The starting design was a 90-residue minibinder that laid two helices across a patch of helix and strand on its target, a gammaproteobacterial protein containing the DNA binding domain of the metal-independent restriction enzyme BfiI.

Target: MYNQQLSTLIVSLVDTDTNRIMANPGEDAGKGSQYIWLSKDTLDFFPPLDQKNDREKVAEYTLINLNYVDLNEIREERVTYEADNNMDVRLGTGRLRYRKIAQPGDLACITRTGVKEYQLRIIQQGSASYDLLKAKATTSIGHKGKKFGFLDNETFFQII

Starting design: MDFSGLSKAERKKKRKELKAIYEREQRELNRRMDKLLAAYAAHKKANGGKPLAPEKHETFMRMGASLAATAYRYSDLIEELEEMEEADEQ

Folding the sequences together gives this model.
């Protein structure tokens, strides 16, 4: 059985994931929270939601250590479940704002390396590994054309 | 996808039947994809982690692109069925 704890989530990015990444400072497009939108089907890939915001009685998010591999930075980020809205999962990726490293059609590869330890890589269209990794992102996330899939870490690291 | 002439009940039944077919095909394509990627990874490992010869790399890329295109077509067909279901529920 494929163990999701030792796997990489591969997700295709769309406009709403990348508008702030591609924006310039001062543009309206760069305002708001930067996150990657995910399916609720990815909740088991992340740690249990054990944190509450100030206004909720139930746990709504968890914290992970996210290694932005492309930036050589590690930050604590939230994984939030929006149960009352679109029932989506949001991975905070604020360090990507303005960095222009991801545009629509690129892949985000989110690798779980420990209980709360994750790595983030952007795989750009045209890169050597793009077509092979995109081939695993076949499960639809809603009606927006966004897709995701999982790959074991050993295979993933041989491909990149 | 053309459901013209079908009642609401007939459309629901047809959507369920087609979705089951598309999901089965998608599972088979994903299984083939897993085998292809495992083979690619095994060749890379046997080559000491170094890039494969360009011709061999291109062969894997072409095979992967073909499987991906087919898998994406089934994903799109499933999305169409889900959109039709939402429309019928309105």
């Amino acid at each position: 059985m494929y163990n999701q704890q030792l796997s990489t989530l591969i997700v295709s990015l769309v406009d709403t994931d990348t508008n702030r990444i591609m924006a310039n400072p001062g543009e309206d497009a760069g305002k708001g929270s930067q996150y990657i939108w995910l399916s609720k089907d990815t909740l088991d890939f992340f740690p249990p939601l054990d944190q509450k915001n100030d206004r909720e009685k139930v746990a709504e998010y968890t914290l992970i250590n996210l290694n932005y591999v492309d930036l050589n930075e590690i930050r604590e980020e939230r994984v939030t479940y929006e149960a009352d809205n679109n029932m989506d999962v949001r991975l905070g990726t604020g360090r990507l704002r303005y960095r222009k490293i991801a545009q629509p059609g690129d892949l985000a590869c989110i690798t779980r390396t420990g209980v709360k330890e994750y790595q983030l890589r952007i795989i750009q269209q045209g890169s050597a590994s793009y077509d092979l990794l995109k081939a695993k992102a076949t499960t639809s996330i809603g009606h927006k054309g966004k897709k995701f899939g999982f790959l074991d870490n050993e295979t993933f690291f041989q491909i990149i | 996808m053309d459901f013209s002439g079908l009642s609401k009940a007939e459309r629901k039944k047809k959507r369920k039947e087609l979705k089951a077919i598309y999901e089965r095909e998608q599972r088979e394509l994903n299984r083939r994809m897993d085998k292809l990627l495992a083979a690619y990874a095994a060749h890379k490992k046997a080559n000491g982690g170094k890039p494969l010869a360009p011709e061999k790399h291109e062969t894997f890329m072409r095979m992967g692109a073909s499987l991906a295109a087919t898998a994406y077509r089934y994903s799109d067909l499933i999305e169409e069925l889900e959109e039709m279901e939402e429309a019928d529920e309105q």

Binder helix 1 covered the target's nonpolar Leu132, Leu151 and Ile159, while helix 2 ran past target Ala135 toward Thr138, Ser140 and Lys147. Throughout, residues numbered above 100 belong to the target and the rest to the binder. All structures and effects on binding were computed by a model, not measured. Each mutant was built on and compared with the template, the best design so far.

## Mutant 1: D34G+H57F

Asp34 formed a salt bridge with target Lys136, and His57 grazed Ala128. Replacing both was expected to hurt, and the binder could not be placed reliably. Glycine removes the charge and tends to loosen helices, though Phe57 may also have contributed.

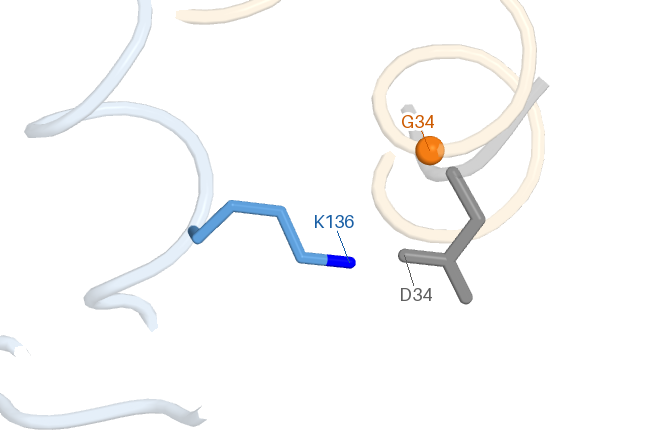
D34G beside target Lys136, with the old side chain in gray, the new in orange and target residues in blue. Dashes in these pictures mark polar contacts in a single prediction; the text counts only contacts that most of the models share.

## Mutant 2: S75M

Ser75 hydrogen-bonded to the backbone of target Thr138 and rested against Lys147. Methionine here was expected to hurt. No dependable pose emerged, suggesting that a small hydroxyl suited this strand better than a long nonpolar chain.

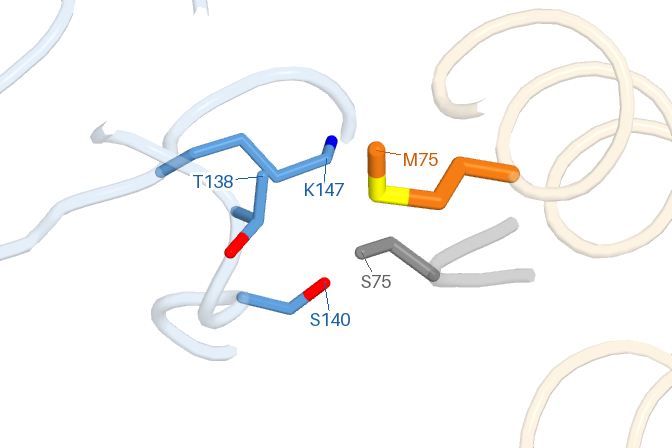
S75M with target Thr138, Ser140 and Lys147.

## Mutant 3: Y72R

Tyr72 hydrogen-bonded to the target backbone at Lys134 and Ala137 and lay against Thr138 and Lys147. Arginine was expected to help, and this mutant became the template. Arg72 kept those interactions, while Lys44, Lys45 and Ser75 gained hydrogen bonds and Gln26 lost one. A flexible chain may have let the helices settle better than a rigid ring did.

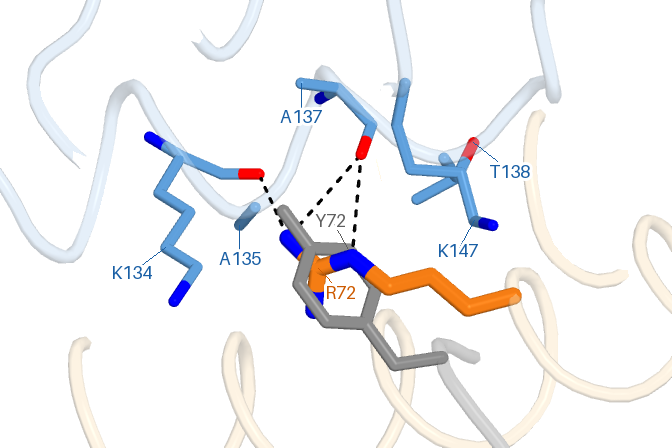
Y72R with target Lys134, Ala137, Thr138 and Lys147.

## Mutant 4: K45L+A68L

Lys45 paired with target Glu154 and touched Gln158, while Ala68 sat against Ala135. Together the leucines were expected to hurt badly, leaving no convincing complex. Either the lost salt bridge or crowding at position 68 could have been responsible.

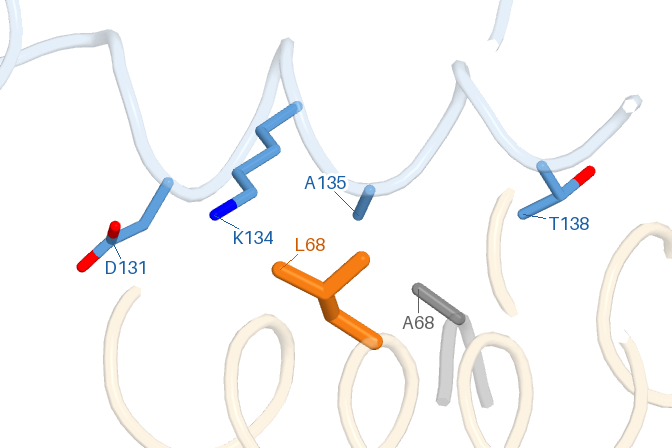
A68L with target Asp131, Lys134, Ala135 and Thr138.

## Mutant 5: N30D+M61T+E79D

Asn30 only brushed target Lys136 and Thr138, Met61 covered Asp131 and Leu132, and Glu79 hydrogen-bonded to Ser140. The combination was expected to help greatly, and all three mutations were carried forward. Asp30 formed a salt bridge with Lys136, Thr61 and Asp79 kept their predecessors' partners, and His57 gained a bond to the Ala128 backbone. Both the new charge pair and a closer fit of shorter side chains were plausible causes.

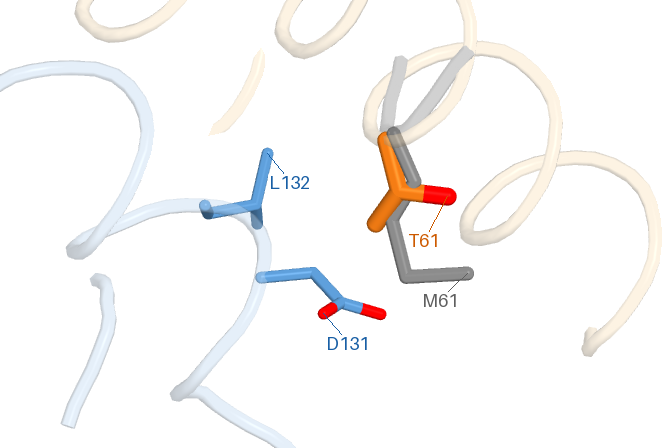
M61T with target Asp131 and Leu132.

## Mutant 6: Y40V+A71Y+D76R

Tyr40 lay on target Leu132 and Ile159, Ala71 met Thr138, and Asp76 paired with Lys147. These mutations were expected to hurt severely. The model found no reliable arrangement, perhaps because valine covered less nonpolar surface, tyrosine crowded Thr138, or arginine repelled Lys147.

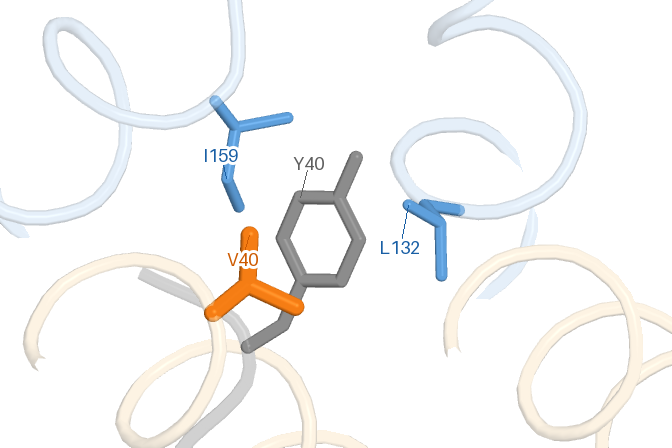
Y40V with target Leu132 and Ile159.

## Mutant 7: A41L+A68L+R72L

Ala41 touched target Thr155 and Gln158, Ala68 faced Ala135, and Arg72 bonded to the backbone of Lys134 and Ala137. Leucine at all three was expected to hurt greatly, and the pose became uncertain. A68L had now appeared in two heavy losses, hinting at little room over Ala135, though it was never tested alone.

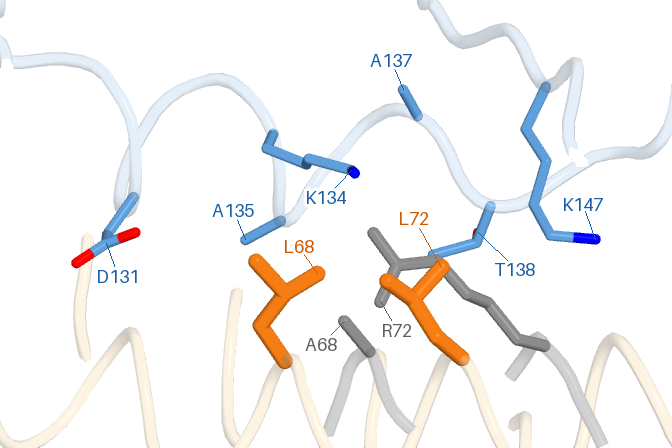
R72L and A68L with target Lys134, Ala135, Ala137 and Thr138.

## Mutant 8: Q26H+R72L

Gln26 scarcely reached target Thr138, whereas Arg72 held the backbone of Lys134 and Ala137. The pair was expected to make little difference, so the template stayed. His26 bonded to the Thr138 backbone. Leu72 still touched Thr138 and Lys147 but made no hydrogen bonds, and Ser75, Asp76 and Asp79 lost polar contacts. Gains may have offset losses; in any case, arginine was not indispensable.

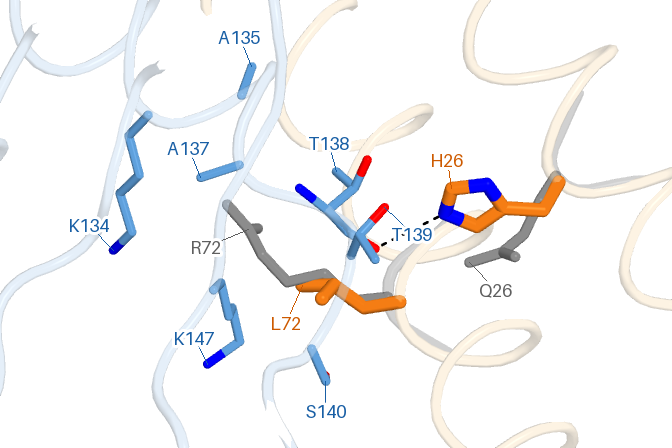
R72L and Q26H with target Lys134, Ala137, Thr138 and Lys147.

## Mutant 9: Q26H+A41V+A71G

Gln26 skimmed target Thr138, Ala71 rested on it, and Ala41 met Thr155 and Gln158. Predicted binding hardly moved, and none of the mutations was kept. His26 bonded to both backbone and side chain of Thr138, and Val41 kept alanine's partners. Gly71 nearly lost touch with Thr138 and Lys44 lost bonds to Ile159 and Ile160, possibly cancelling any gain.

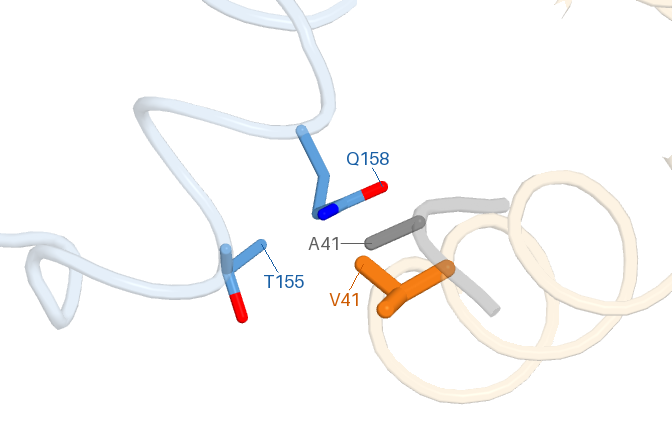
A41V with target Thr155 and Gln158.

## Mutant 10: K13A

Lys13, on helix 1, had no lasting contact with the target. Alanine was expected neither to help nor to hurt, and was not adopted. It made no steady contact either, as befits a position away from the interface.

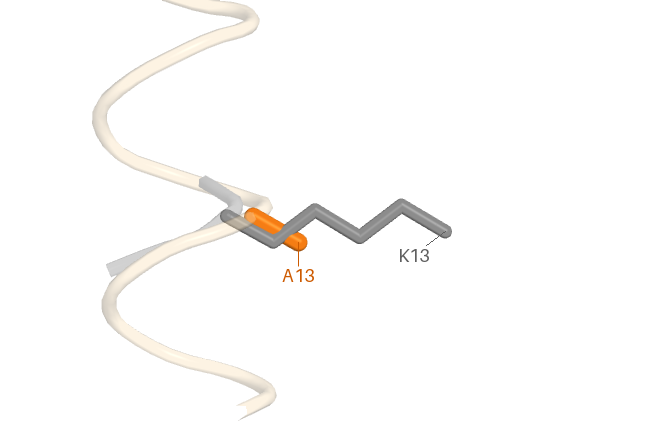
K13A, with no target residue near enough to draw.

## Mutant 11: M33L+G64F+R72N

Met33 lay on target Ala135 and Lys136, Gly64 just reached Ala135, and Arg72 bonded to Lys134 and Ala137. This set was expected to hurt substantially. The binder shifted: Leu33 moved onto Leu132, Phe64 grazed it, and Asn72 bonded to the backbone of Asp131 and Ala135. Leu37 left Leu132, Lys136 and Leu151. The bulky ring or asparagine's shorter reach may have displaced the helices.

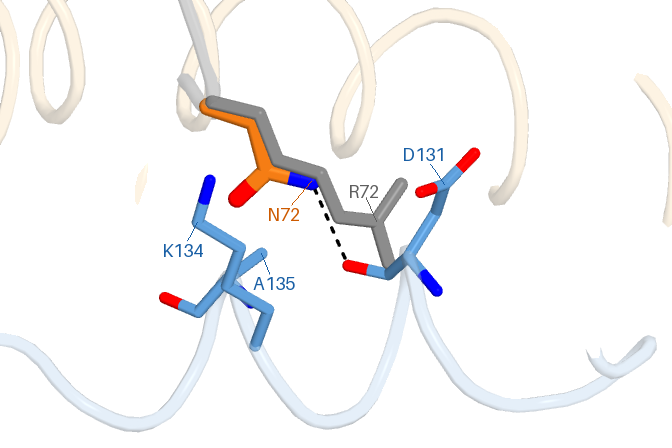
R72N with target Asp131, Lys134 and Ala135, the old binder laid onto the new pose.

## Mutant 12: Q26H+M33V

Gln26 made only glancing contact with target Thr138, and Met33 covered Ala135 and Lys136. The two mutations were expected to help, and both entered the template. His26 bonded to the backbone and side chain of Thr138, Val33 kept methionine's partners, and His57 gained contact with Leu132. Histidine's bonds may have paid off because, unlike in mutants 8 and 9, nothing else was lost, but valine could equally have improved the fit.

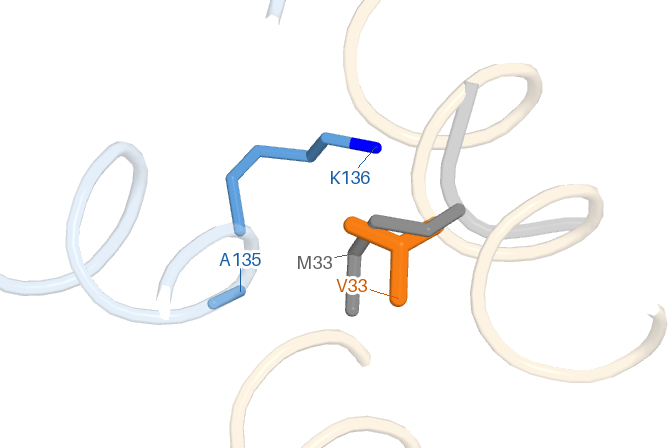
M33V with target Ala135 and Lys136.

## Mutant 13: A71L+R72F

Ala71 sat on target Thr138, beside Arg72 and its bonds to Lys134 and Ala137. The replacements were expected to hurt considerably. Both still touched the target, but Phe72 made no hydrogen bonds, and His26 lost Thr138 while binder Tyr22 bonded to Thr138 and Thr139. Added bulk probably disturbed the fit along this strand.

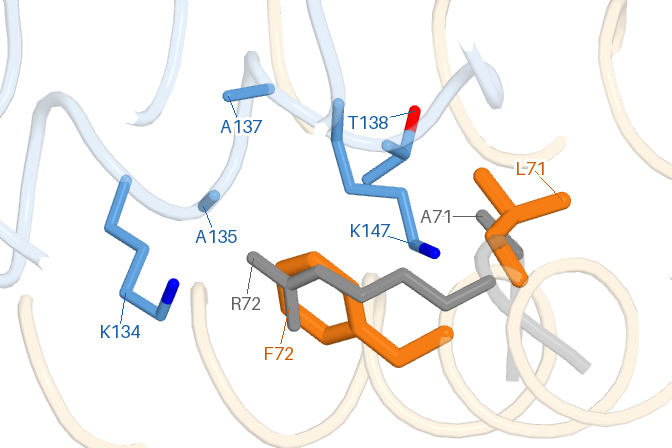
R72F and A71L with target Lys134, Ala137, Thr138 and Lys147.

## Mutant 14: L37E+A41H+H57V

Leu37 nestled among target Leu132, Lys136, Leu151 and Ile159, Ala41 touched Thr155 and Gln158, and His57 met Ala128 and Leu132. Changing all three was expected to hurt sharply, and no trustworthy pose remained. Burying glutamate among nonpolar residues was a likely cost, though inseparable from the other mutations.

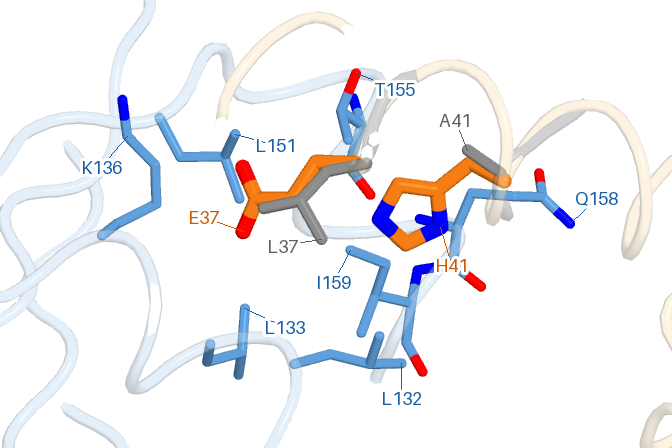
L37E and A41H laid onto the template's pose, with target Leu132, Leu151, Thr155, Gln158 and Ile159.

## Mutant 15: L37R+Y40D+H57R

Leu37, Tyr40 and His57 all touched target Leu132, and the first two also reached Ile159. Charged replacements were expected to hurt greatly. The model could not settle on a placement. With mutant 14, this suggested that the nonpolar patch tolerated charge of either sign poorly.

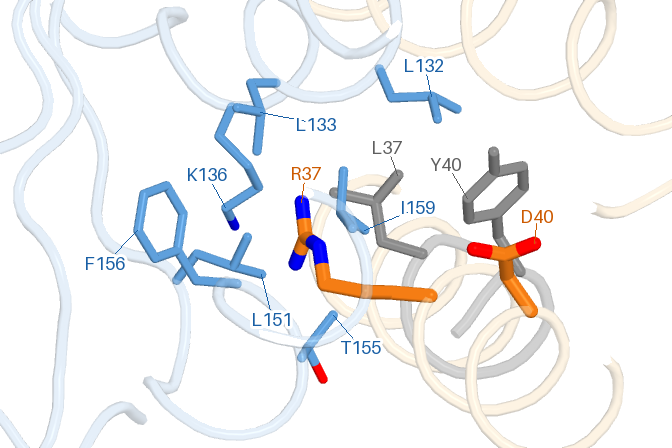
L37R and Y40D laid onto the template's pose, with target Leu132, Lys136, Leu151 and Ile159.

## Mutant 16: D79E

Asp79 hydrogen-bonded to target Ser140. Restoring glutamate was expected to change little, and aspartate stayed. Glu79 only skirted Ser140, Gly142 and His143, but Asp76 picked up a bond to Ser140, perhaps compensating.

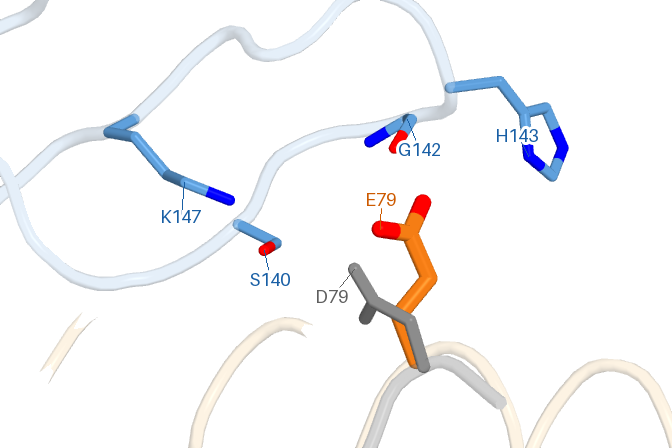
D79E with target Ser140, Gly142, His143 and Lys147.

## Mutant 17: A41T+D76W+D79Q

Ala41 touched target Thr155 and Gln158, Asp76 paired with Lys147, and Asp79 bonded to Ser140. The expected effect was neutral, leaving the template unchanged. Thr41 bonded to Gln158, Trp76 leaned on Lys144, and Gln79 bonded to the Gly142 backbone. These contacts may have balanced the loss of the salt bridge and some of Lys44's bonds.

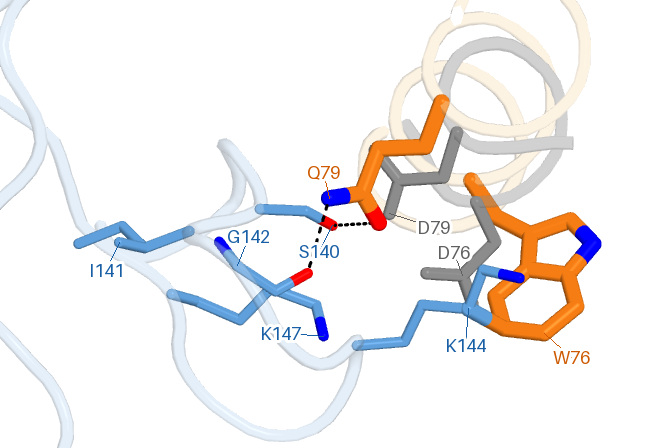
D79Q and D76W with target Ser140, Gly142, Lys144 and Lys147.

## Mutant 18: D30N

Asp30 formed a salt bridge with target Lys136. Returning to asparagine left predicted binding about level, and aspartate was retained. Asn30 bonded to Thr138 instead, while His26 lost part of its hold there. Since neither this reversal nor D79E mattered much, M61T or a joint effect may have driven mutant 5's gain, although both reversals were made on a later template.

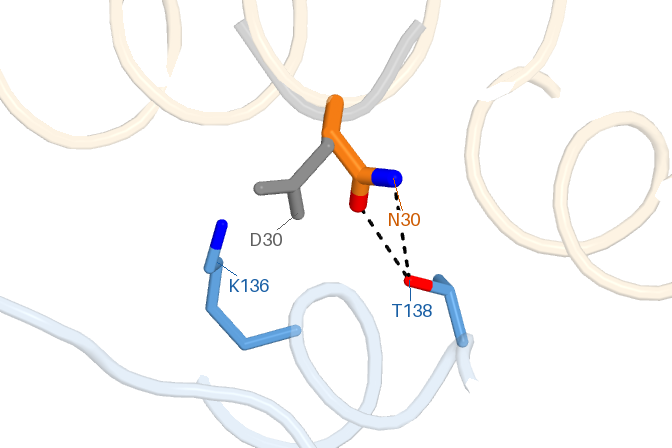
D30N with target Lys136 and Thr138.

## What the target wanted

The best design was mutant 12, carrying Q26H+N30D+M33V+M61T+Y72R+E79D. Together these mutations were expected to help greatly relative to the start, and the interface was modelled with confidence.

Final design: MDFSGLSKAERKKKRKELKAIYEREHRELDRRVDKLLAAYAAHKKANGGKPLAPEKHETFTRMGASLAATARRYSDLIDELEEMEEADEQ

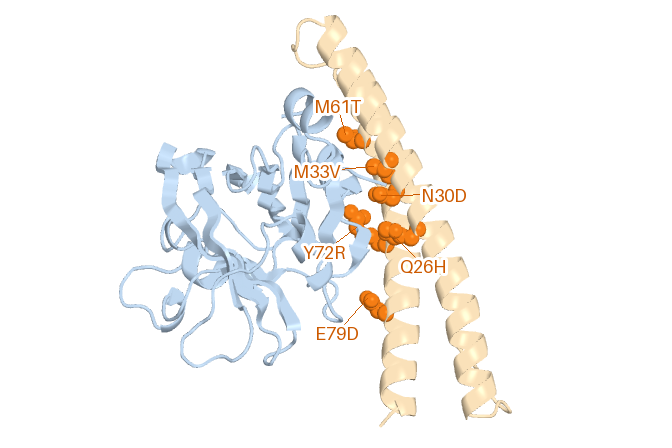
The final complex, with the target pale blue, the binder pale orange and side chains that differ from the start as orange spheres.

The predictions favored large hydrophobic side chains at binder positions 37 and 40, covering target Leu132 and Ile159, with compact residues at 33, 61, 68 and 71 where the proteins came close. Around this core they favored hydrogen bonds to the target backbone from His26, Lys44, His57, Arg72 and Ser75, and an acidic partner such as Asp34 for target Lys136. Positions 30, 76 and 79 were more forgiving, and 41 accepted valine or threonine.

The predictions disfavored methionine at 75 and mutants that put charge at 37 or 40 or bulk at 64, 68 or 71. Only the first was tested alone, so the other warnings were inferred from combined mutations.